A loop phenylalanine, followed by two glycines and a leucine, marked the site at which a nanobody (VHH) was modelled against a DUF4265 domain-containing protein from Paenibacillus baekrokdamisoli. All structures were computed, and every change in binding described here came from a prediction of the interface rather than from a measurement.

Target sequence: MQLCFDGMGREIEILDVTQIDVDTVRMEENPIFTDRVSFGDIIKVREDKDTYHYIETLKKSKLARYTWLLTKEASESQALMELKNQVMRMNGNFQQVFGGLVIINVPVDSEFNVEEAINNIVER

Starting nanobody sequence: QVQLVESGGGLVQAGGSLRLSCAASGSISNILAMGWYRQAPGKQRELVAAIDLYDITKYADSVKGRFTISRDNAKNTVYLQMNSLKPGDTAVYYCNLVDFPLNKVTQYWGQGTQVTVSS

In silico complex, binder last:
């Protein structure tokens, strides 16, 4: 779905969604250029031609969102692959874009310290 | 603010070549990626080619082997060499820059340059 979050039609992303109702979708990935909406959120949208404009969040997911820029070595590491598997096992989400940009969603009530896990992967 | 200035578009016959350039200026922090998107009338904007901060390239399947993206980091400039052009390549081509200022992912778009491929 082609989505716009800036209210002016300038910031457009093509994002996976699940259709809930005629004007309502659940986000199946994080928008990259906004923190307003995250993976798992249920949002109301309005269609204008081929673009769907964000109107409001109807229900926020119970996931915390984290973003890091990793080095090439860290982004290709076995440790990052293991972290991805762990995040997915706890019903989180893992996105990697632009080579080294990593976005992670984990349950807000999780005892898993995602920041510590990333710090152990990241080179000093 | 970041400003993107595109050049190199125009009219060309099928089988011909064009080279697009995009120069970035302004308040740039950490460029994550630069690239080229295109939009034909009545279609969604689509990725053509991108190059990330590690010089890893990505291409649309429809342009692989014909188009080459490159950059000059000293000039904050990205290039798109377009060879063996086809009428289906006709579109407005937009430069895109992705920056990471203050831990926020931000993108900028150029104004677009028209590429028209005649049969």
């Amino acid at each position: 779905m082609q989505l716009c979050f800036d209210g002016m039609g300038r910031e457009i992303e093509i994002l996976d969604v699940t259709q809930i109702d005629v004007d309502t979708v659940r986000m199946e990935e994080n928008p990259i250029f906004t923190d307003r909406v995250s993976f798992g959120d249920i949002i109301k949208v309005r269609e204008d031609k081929d673009t769907y404009h964000y109107i409001e969040t109807l229900k926020k997911s119970k996931l915390a969102r984290y973003t890091w820029l990793l080095t090439k070595e860290a982004s290709e590491s076995q440790a990052l692959m293991e972290l991805k598997n762990q995040v997915m096992r706890m019903n989180g989400n893992f996105q990697q874009v632009f080579g080294g940009l990593v976005i992670i969603n984990v349950p807000v009530d999780s005892e898993f310290n995602v920041e510590e896990a990333i710090n152990n992967i990241v080179e000093r | 603010q970041v400003q993107l200035v595109e050049s190199g578009g125009g009219l060309v016959q099928a089988g011909g070549s064009l080279r697009l350039s995009c120069a970035a200026s302004g308040s740039i922090s950490n460029i994550l990626a630069m690239g080229w998107y295109r939009q034909a009338p009545g279609k969604q904007r689509e990725l053509v080619a991108a190059i990330d901060l590690y010089d890893i390239t990505k291409y649309a399947d429809s342009v692989k082997g014909r188009f080459t993206i490159s950059r000059d980091n000293a000039k904050n400039t990205v290039y798109l060499q377009m060879n063996s052009l086809k009428p289906g390549d006709t579109a407005v081509y937009y430069c895109n820059l992705v920056d990471f200022p203050l831990n926020k992912v931000t993108q900028y778009w150029g104004q677009g340059t028209q590429v028209t491929v005649s049969s």

Residues were numbered sequentially along each chain, not by an antibody scheme. The loop phenylalanine was target F98, and it lay against binder L32 and A33 of CDR1, D52 of CDR2 and V98 of CDR3. Nearby, target F33 met V98, V105 and Q107 of CDR3. Binder F100, also in CDR3, covered target strand residues T67, L69 and L101, while binder Y54 of CDR2 reached the stretch from target L70 to K72. Each mutant was made from, and compared with, the best design up to that point, called the incumbent.

Bearing A33G and V98A, the first mutant was predicted to bind less strongly than the starting design. Binder A33 had touched target F98, and binder V98 had touched both target F33 and F98. The mutant could not be placed reliably, so its new contacts were unknown. Both edits removed carbon next to aromatic rings and may have left the interface underfilled, although their effects could not be separated.

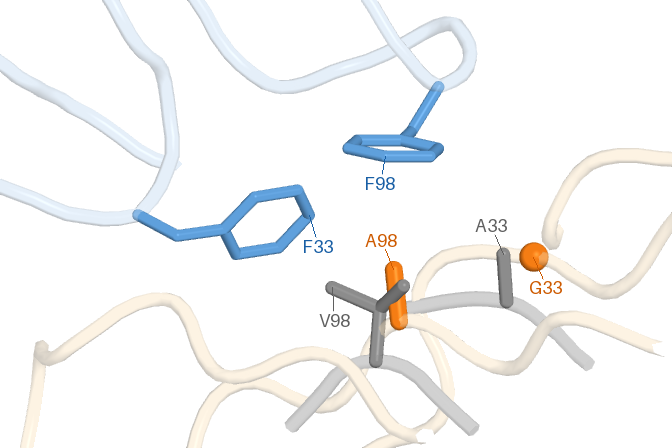
Binder edits V98A and A33G beside target F33 and F98, with old side chains in gray, new ones in orange and target residues in blue. Here and below, any dashes link polar atoms that lie close in one sampled model; the text goes by what most predictions agree on, which may be fewer bonds.

The combination of A33V, Y54F, F100E and V105A made predicted binding far worse. Again no dependable binding mode emerged. F100E put a carboxylate where a ring had covered target T67, L69 and L101, and V105A shortened a side chain that had met target I32, F33 and L101. A33V added bulk beside target F98, while Y54F removed a hydroxyl. Burying a charge was a plausible cost, but no single edit could be blamed.

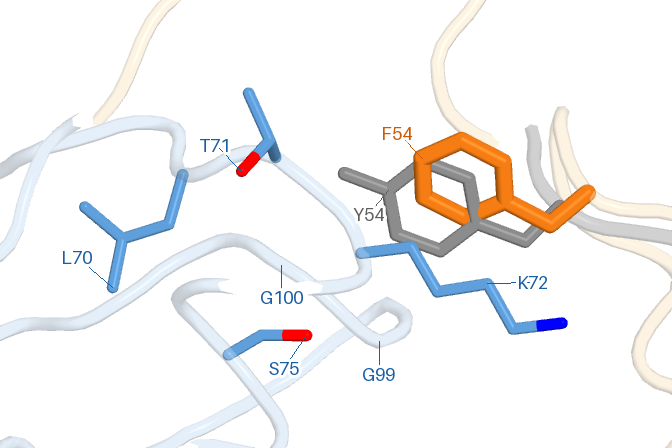
Binder edit Y54F near target L70, T71, K72 and S75, with the mutant laid onto the earlier design's pose.

For L32E, V98I, T106Q and Q107Y together, the computed verdict was a large loss of binding. Binder L32 had rested against target L69, F98 and L101, a nonpolar patch unlikely to accommodate glutamate. The other edits enlarged CDR3 residues around target F33, which binder T106 had only grazed. With the mutant's position uncertain, neither the charge nor the added bulk could be confirmed as the cause.

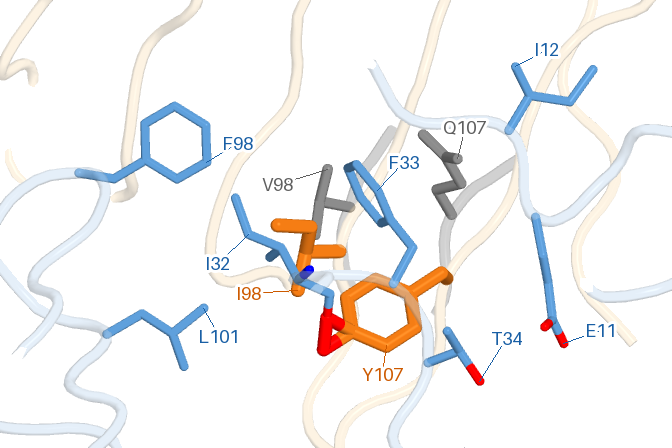
Binder edits Q107Y and V98I near target E11, I32, F33 and F98.

L32M, Y54F, V98A and Q107Y made modelled binding much weaker. Methionine kept binder position 32 nonpolar but more flexible, phenylalanine dropped the hydroxyl at 54, alanine reduced the side chain against target F33 and F98, and tyrosine brought a ring to 107. This complex was also too uncertain for its contacts to be read, and the starting design remained the incumbent.

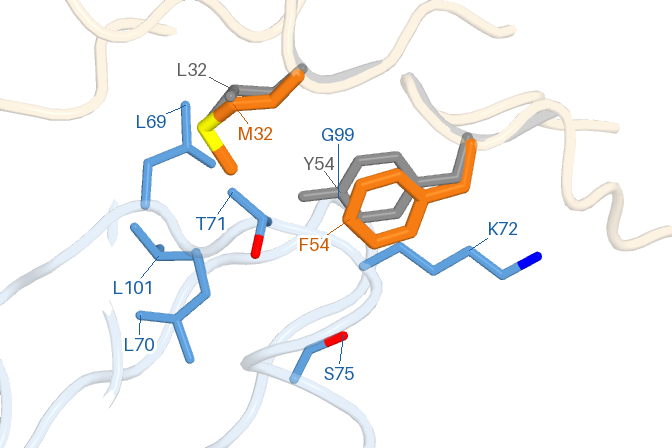
Binder edits Y54F and L32M near target L69, L70, T71, K72 and L101.

Carrying A33G, Y54H, V98I and F100Y, the binder was predicted to bind with about the same strength. Binder H54 preserved the tyrosine's hydrogen bonds to the backbone of target L70 and K72 but no longer reached target G99 and G100. Binder I98 and Y100 kept their predecessors' partners, whereas G33 made no consistent contact and V105 lost target L101. The site appeared to tolerate these similar side chains, though gains and losses may have cancelled. The edits were not retained.

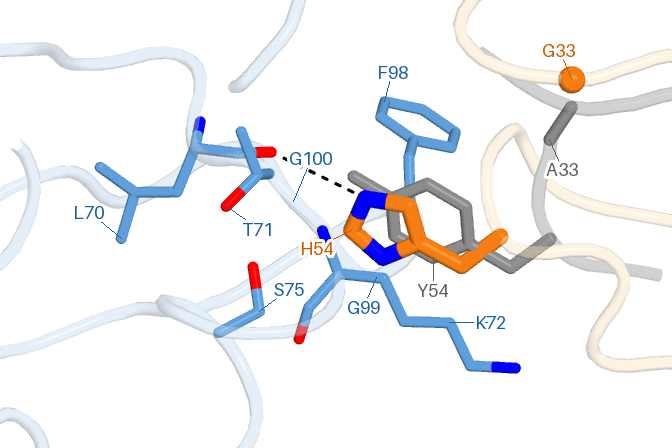
Binder edits Y54H and A33G near target L70, K72, F98 and G99.

Y54F on its own was predicted to make the nanobody bind better. Binder Y54 had hydrogen-bonded to the backbone of target L70 and K72 while lying against T71, K72, G99 and G100. Phenylalanine gave up the hydrogen bonds, kept the packing and also reached target S75. A buried hydroxyl must repay the cost of leaving water, and here close ring packing may have been worth more. This mutant became the incumbent, and its result suggested that the earlier losses involving Y54F had come from the accompanying edits.

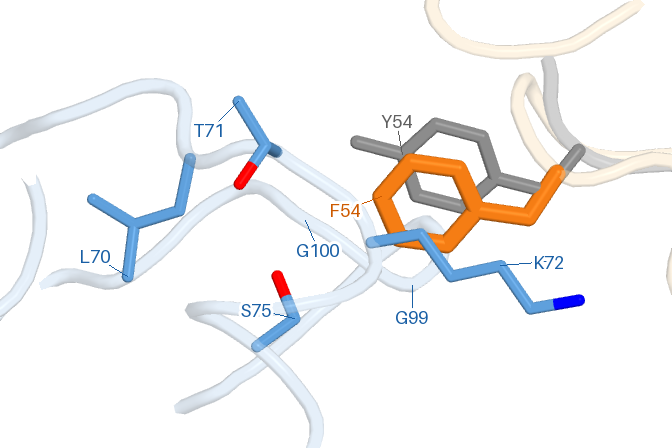
Binder edit Y54F among target L70, T71, K72, S75, G99 and G100.

With V105F, the computed verdict was sharply reduced binding. In the incumbent, binder V105 touched target I32 and F33, and the phenylalanine extended this to target T67 and L101. However, binder N30 lost target L69, binder L32 lost target L101 and binder F100 lost target T67. The larger ring seemed to have gained its contacts by displacing its neighbours from the target's strands.

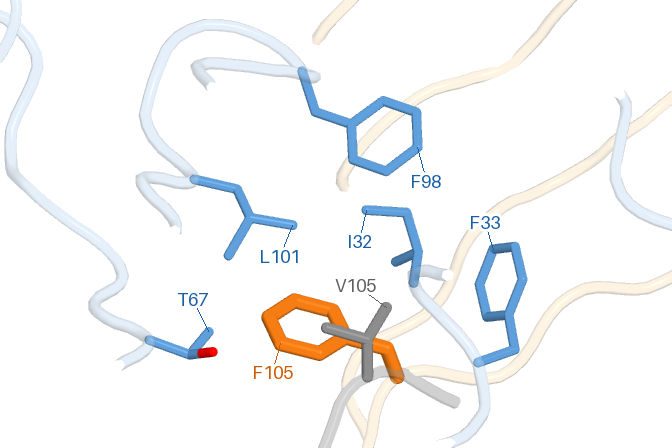
Binder edit V105F beside target I32, F33, T67 and L101.

N30F with Q107T made predicted binding far weaker. Binder position 30, in CDR1, still touched target L69, and position 107 still touched target F33, so the local contacts did not explain the result. Elsewhere, binder L32 separated from target L101 and binder F100 from target T67. Both losses had also accompanied V105F, which hinted that the fit over these strands was easily disturbed.

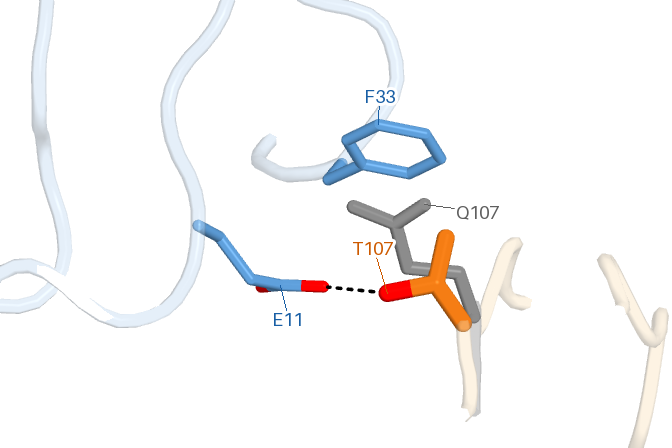
Binder edit Q107T near target E11 and F33.

With L53Y and V105H in place, the binder was expected to hold the target less strongly. Binder L53, in CDR2, had only brushed target L69, F98 and G100; the tyrosine lay against L69, and its backbone hydrogen-bonded to that of target F98. Binder L102 also gained target I32 and L101. Yet the more polar H105 kept neither of valine's contacts with target I32 and F33, and binder F100 again lost target T67. These losses may have outweighed the gains, and the Y54F design stayed the incumbent.

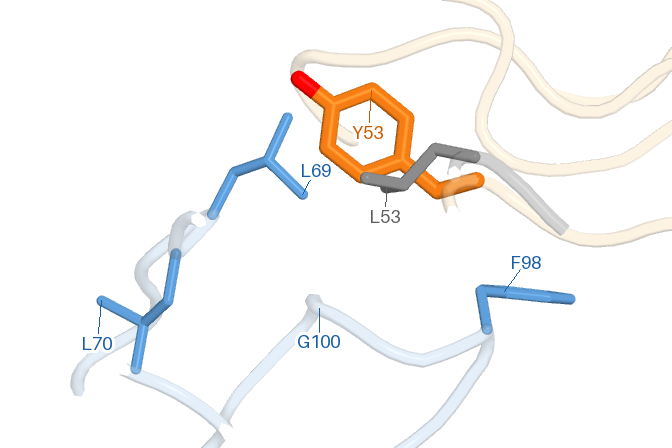
Binder edit L53Y near target L69, L70, F98 and G100.

Together, D52E, F54Y, V98I and F100W were predicted to improve binding. Binder E52 still lay against target F98, and I98 against target F33 and F98, each with one more carbon than before. Binder W100 kept the phenylalanine's partners and added target W68. The restored tyrosine hydrogen-bonded to the backbone of target L70 but lost S75 and G100. Binder L53 gained a main-chain hydrogen bond with target F98, while binder L32 lost target L101. Fuller packing around the target's phenylalanines was a possible explanation, though no edit was isolated. All four passed into the new incumbent.

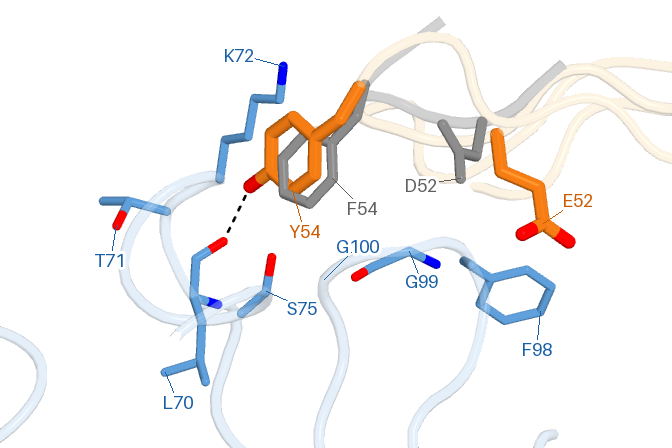
Binder edits F54Y and D52E near target L70, T71, K72, F98 and G99.

The computed verdict on E52M, L53V, W100Y and V105F was much poorer binding. No trustworthy complex was obtained. The first two edits altered the CDR2 residues adjoining target F98, and W100Y reduced the ring over the target's strands. V105F, which alone had been very unfavourable in an earlier background, was a reasonable suspect, but the others may have contributed.

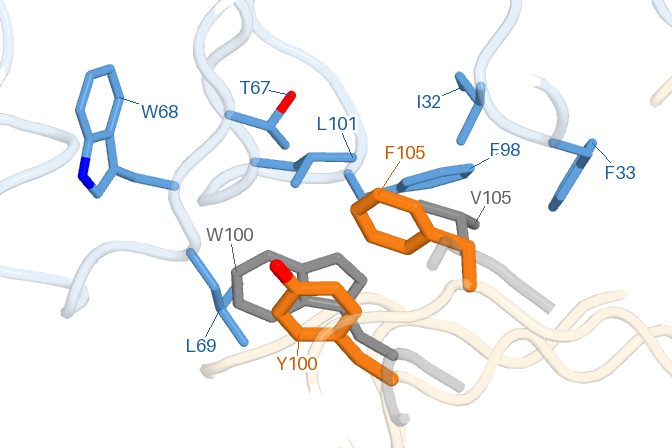
Binder edits V105F and W100Y near target I32, F33, T67, W68, L69 and L101.

Y54F with W100F made modelled binding stronger. Binder F54 again traded the backbone hydrogen bond for contact with target S75 and G100. Binder F100 released target W68 but held T67, L69 and L101, and binder L53 now lay against target G100. The tryptophan's extra reach was evidently dispensable. This mutant became the incumbent. It differed from the earlier Y54F design only by D52E and V98I, so that pair accounted for the advance between them, in unknown shares.

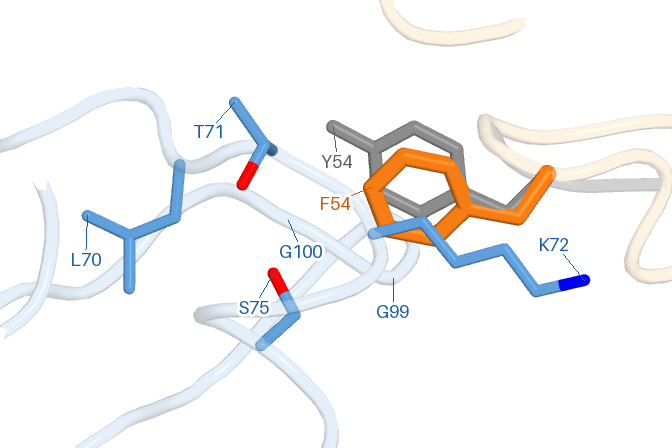
Binder edit Y54F beside target T71, K72, S75, G99 and G100.

Bearing I56T, the nanobody bound with essentially unchanged predicted strength. Binder I56, in CDR2, had only skimmed target G99, and threonine made no persistent contact. A position at the rim probably had little to lose from a smaller, more polar side chain. The edit was not carried forward.

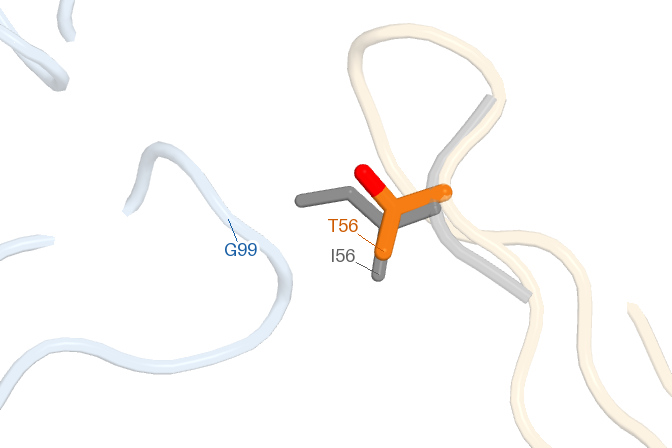
Binder edit I56T near target G99.

F54Y and I98A were predicted to make it bind worse. The tyrosine recovered hydrogen bonds to the backbone of target L70 and K72 but gave up S75 and G100. Binder A98 still touched target F98 but fell short of target F33. Binder N30 also lost target L69, and a hydrogen bond from framework residue Q44 to target D50 disappeared. The result agreed with the earlier preference for phenylalanine at binder position 54, although the smaller side chain at 98 could have mattered as well.

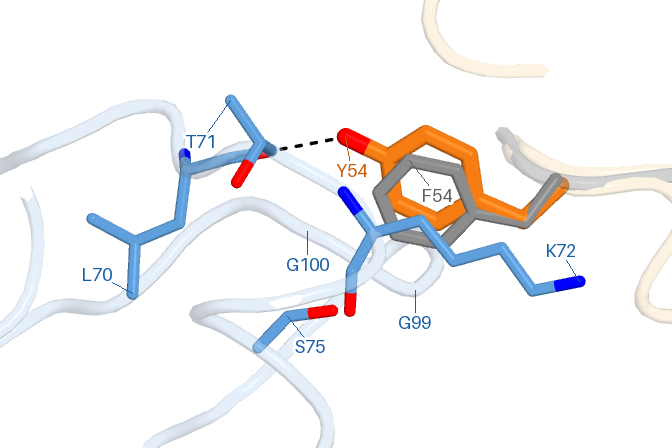
Binder edit F54Y among target L70, T71, K72, S75 and G100.

For E52D, F54Y, T57I and I98A, the computed verdict was a steep decline. Binder D52 stayed against target F98 and hydrogen-bonded to the backbone of target G99, while Y54 bonded to that of target L70 and lost S75 and G100. Binder A98 reached both target phenylalanines, and position 57 had no stable contact before or after. New hydrogen bonds joined binder R45 to target Q2 and binder Q107 to target I12, and binder V105 regained target L101. However, the binder's N30 and Q44 contacts and the main-chain bond from its L53 to target F98 were lost. The nanobody may have shifted, with peripheral bonds failing to compensate for a poorer central fit.

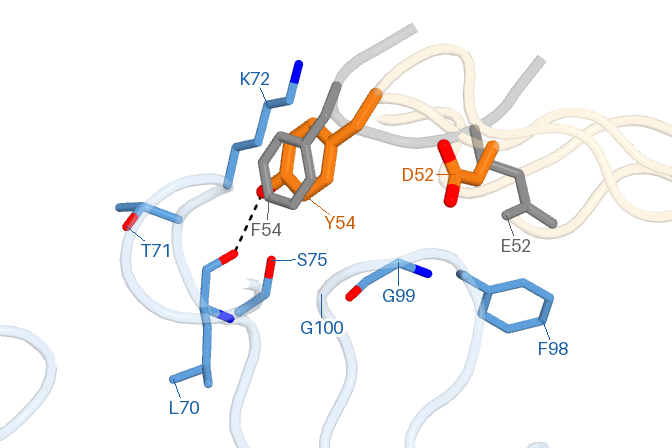
Binder edits F54Y and E52D near target L70, K72, F98 and G99.

F100N made predicted binding weaker. The binder's phenylalanine had covered target T67, L69 and L101, whereas asparagine scarcely reached L69. Binder E52 gained a hydrogen bond to the backbone of target G99, but binder N30, Q44 and L53 lost target L69, D50 and G100, respectively. A small polar amide was apparently no substitute for a ring on this largely nonpolar surface.

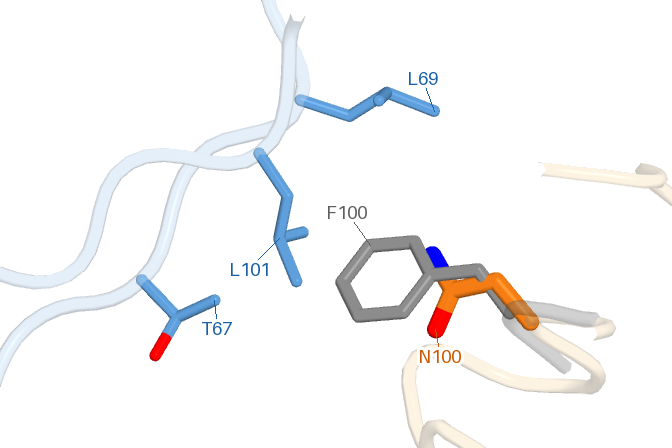
Binder edit F100N beside target T67, L69 and L101.

The best design overall was the twelfth mutant, which differed from the start by D52E, Y54F and V98I. It was predicted to bind far better than the starting nanobody, and its interface was modelled with confidence.

Final nanobody sequence: QVQLVESGGGLVQAGGSLRLSCAASGSISNILAMGWYRQAPGKQRELVAAIELFDITKYADSVKGRFTISRDNAKNTVYLQMNSLKPGDTAVYYCNLIDFPLNKVTQYWGQGTQVTVSS

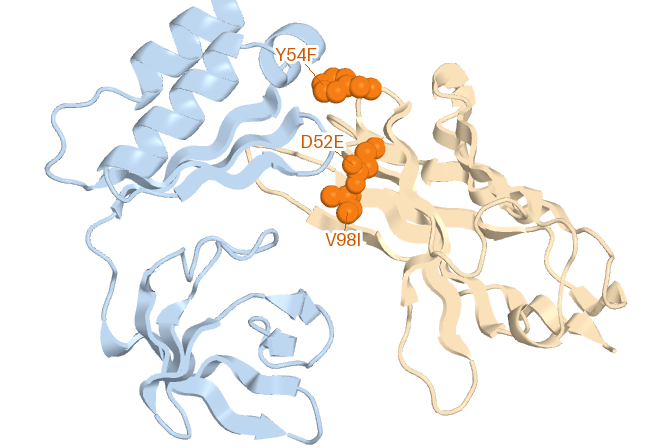
The whole final complex, with the target in pale blue, the binder in pale orange and the side chains that differ from the start as orange spheres.

The predictions favoured closely fitted, mostly nonpolar contacts around target F98, F33 and the neighbouring strands. At binder position 54, phenylalanine was preferred to tyrosine against target T71, K72, S75, G99 and G100. Position 100 suited an aromatic ring over target T67, L69 and L101, and phenylalanine sufficed. Isoleucine at binder 98, touching both target phenylalanines, was favoured jointly with glutamate at 52. The best design also kept binder L32 and A33 against target F98, the main-chain bond from binder L53 to that residue, and compact V105 against target I32 and F33.

The clearest things to avoid were a bulky ring at binder 105 and a small polar residue at 100. Alanine at binder 98 and glutamate at 32 or 100 appeared only in mutants predicted to bind worse, though always with other edits. Binder position 56 tolerated threonine. Added hydrogen bonds were a poor guide to predicted binding, which more often rewarded preserving the packing at the centre of the site.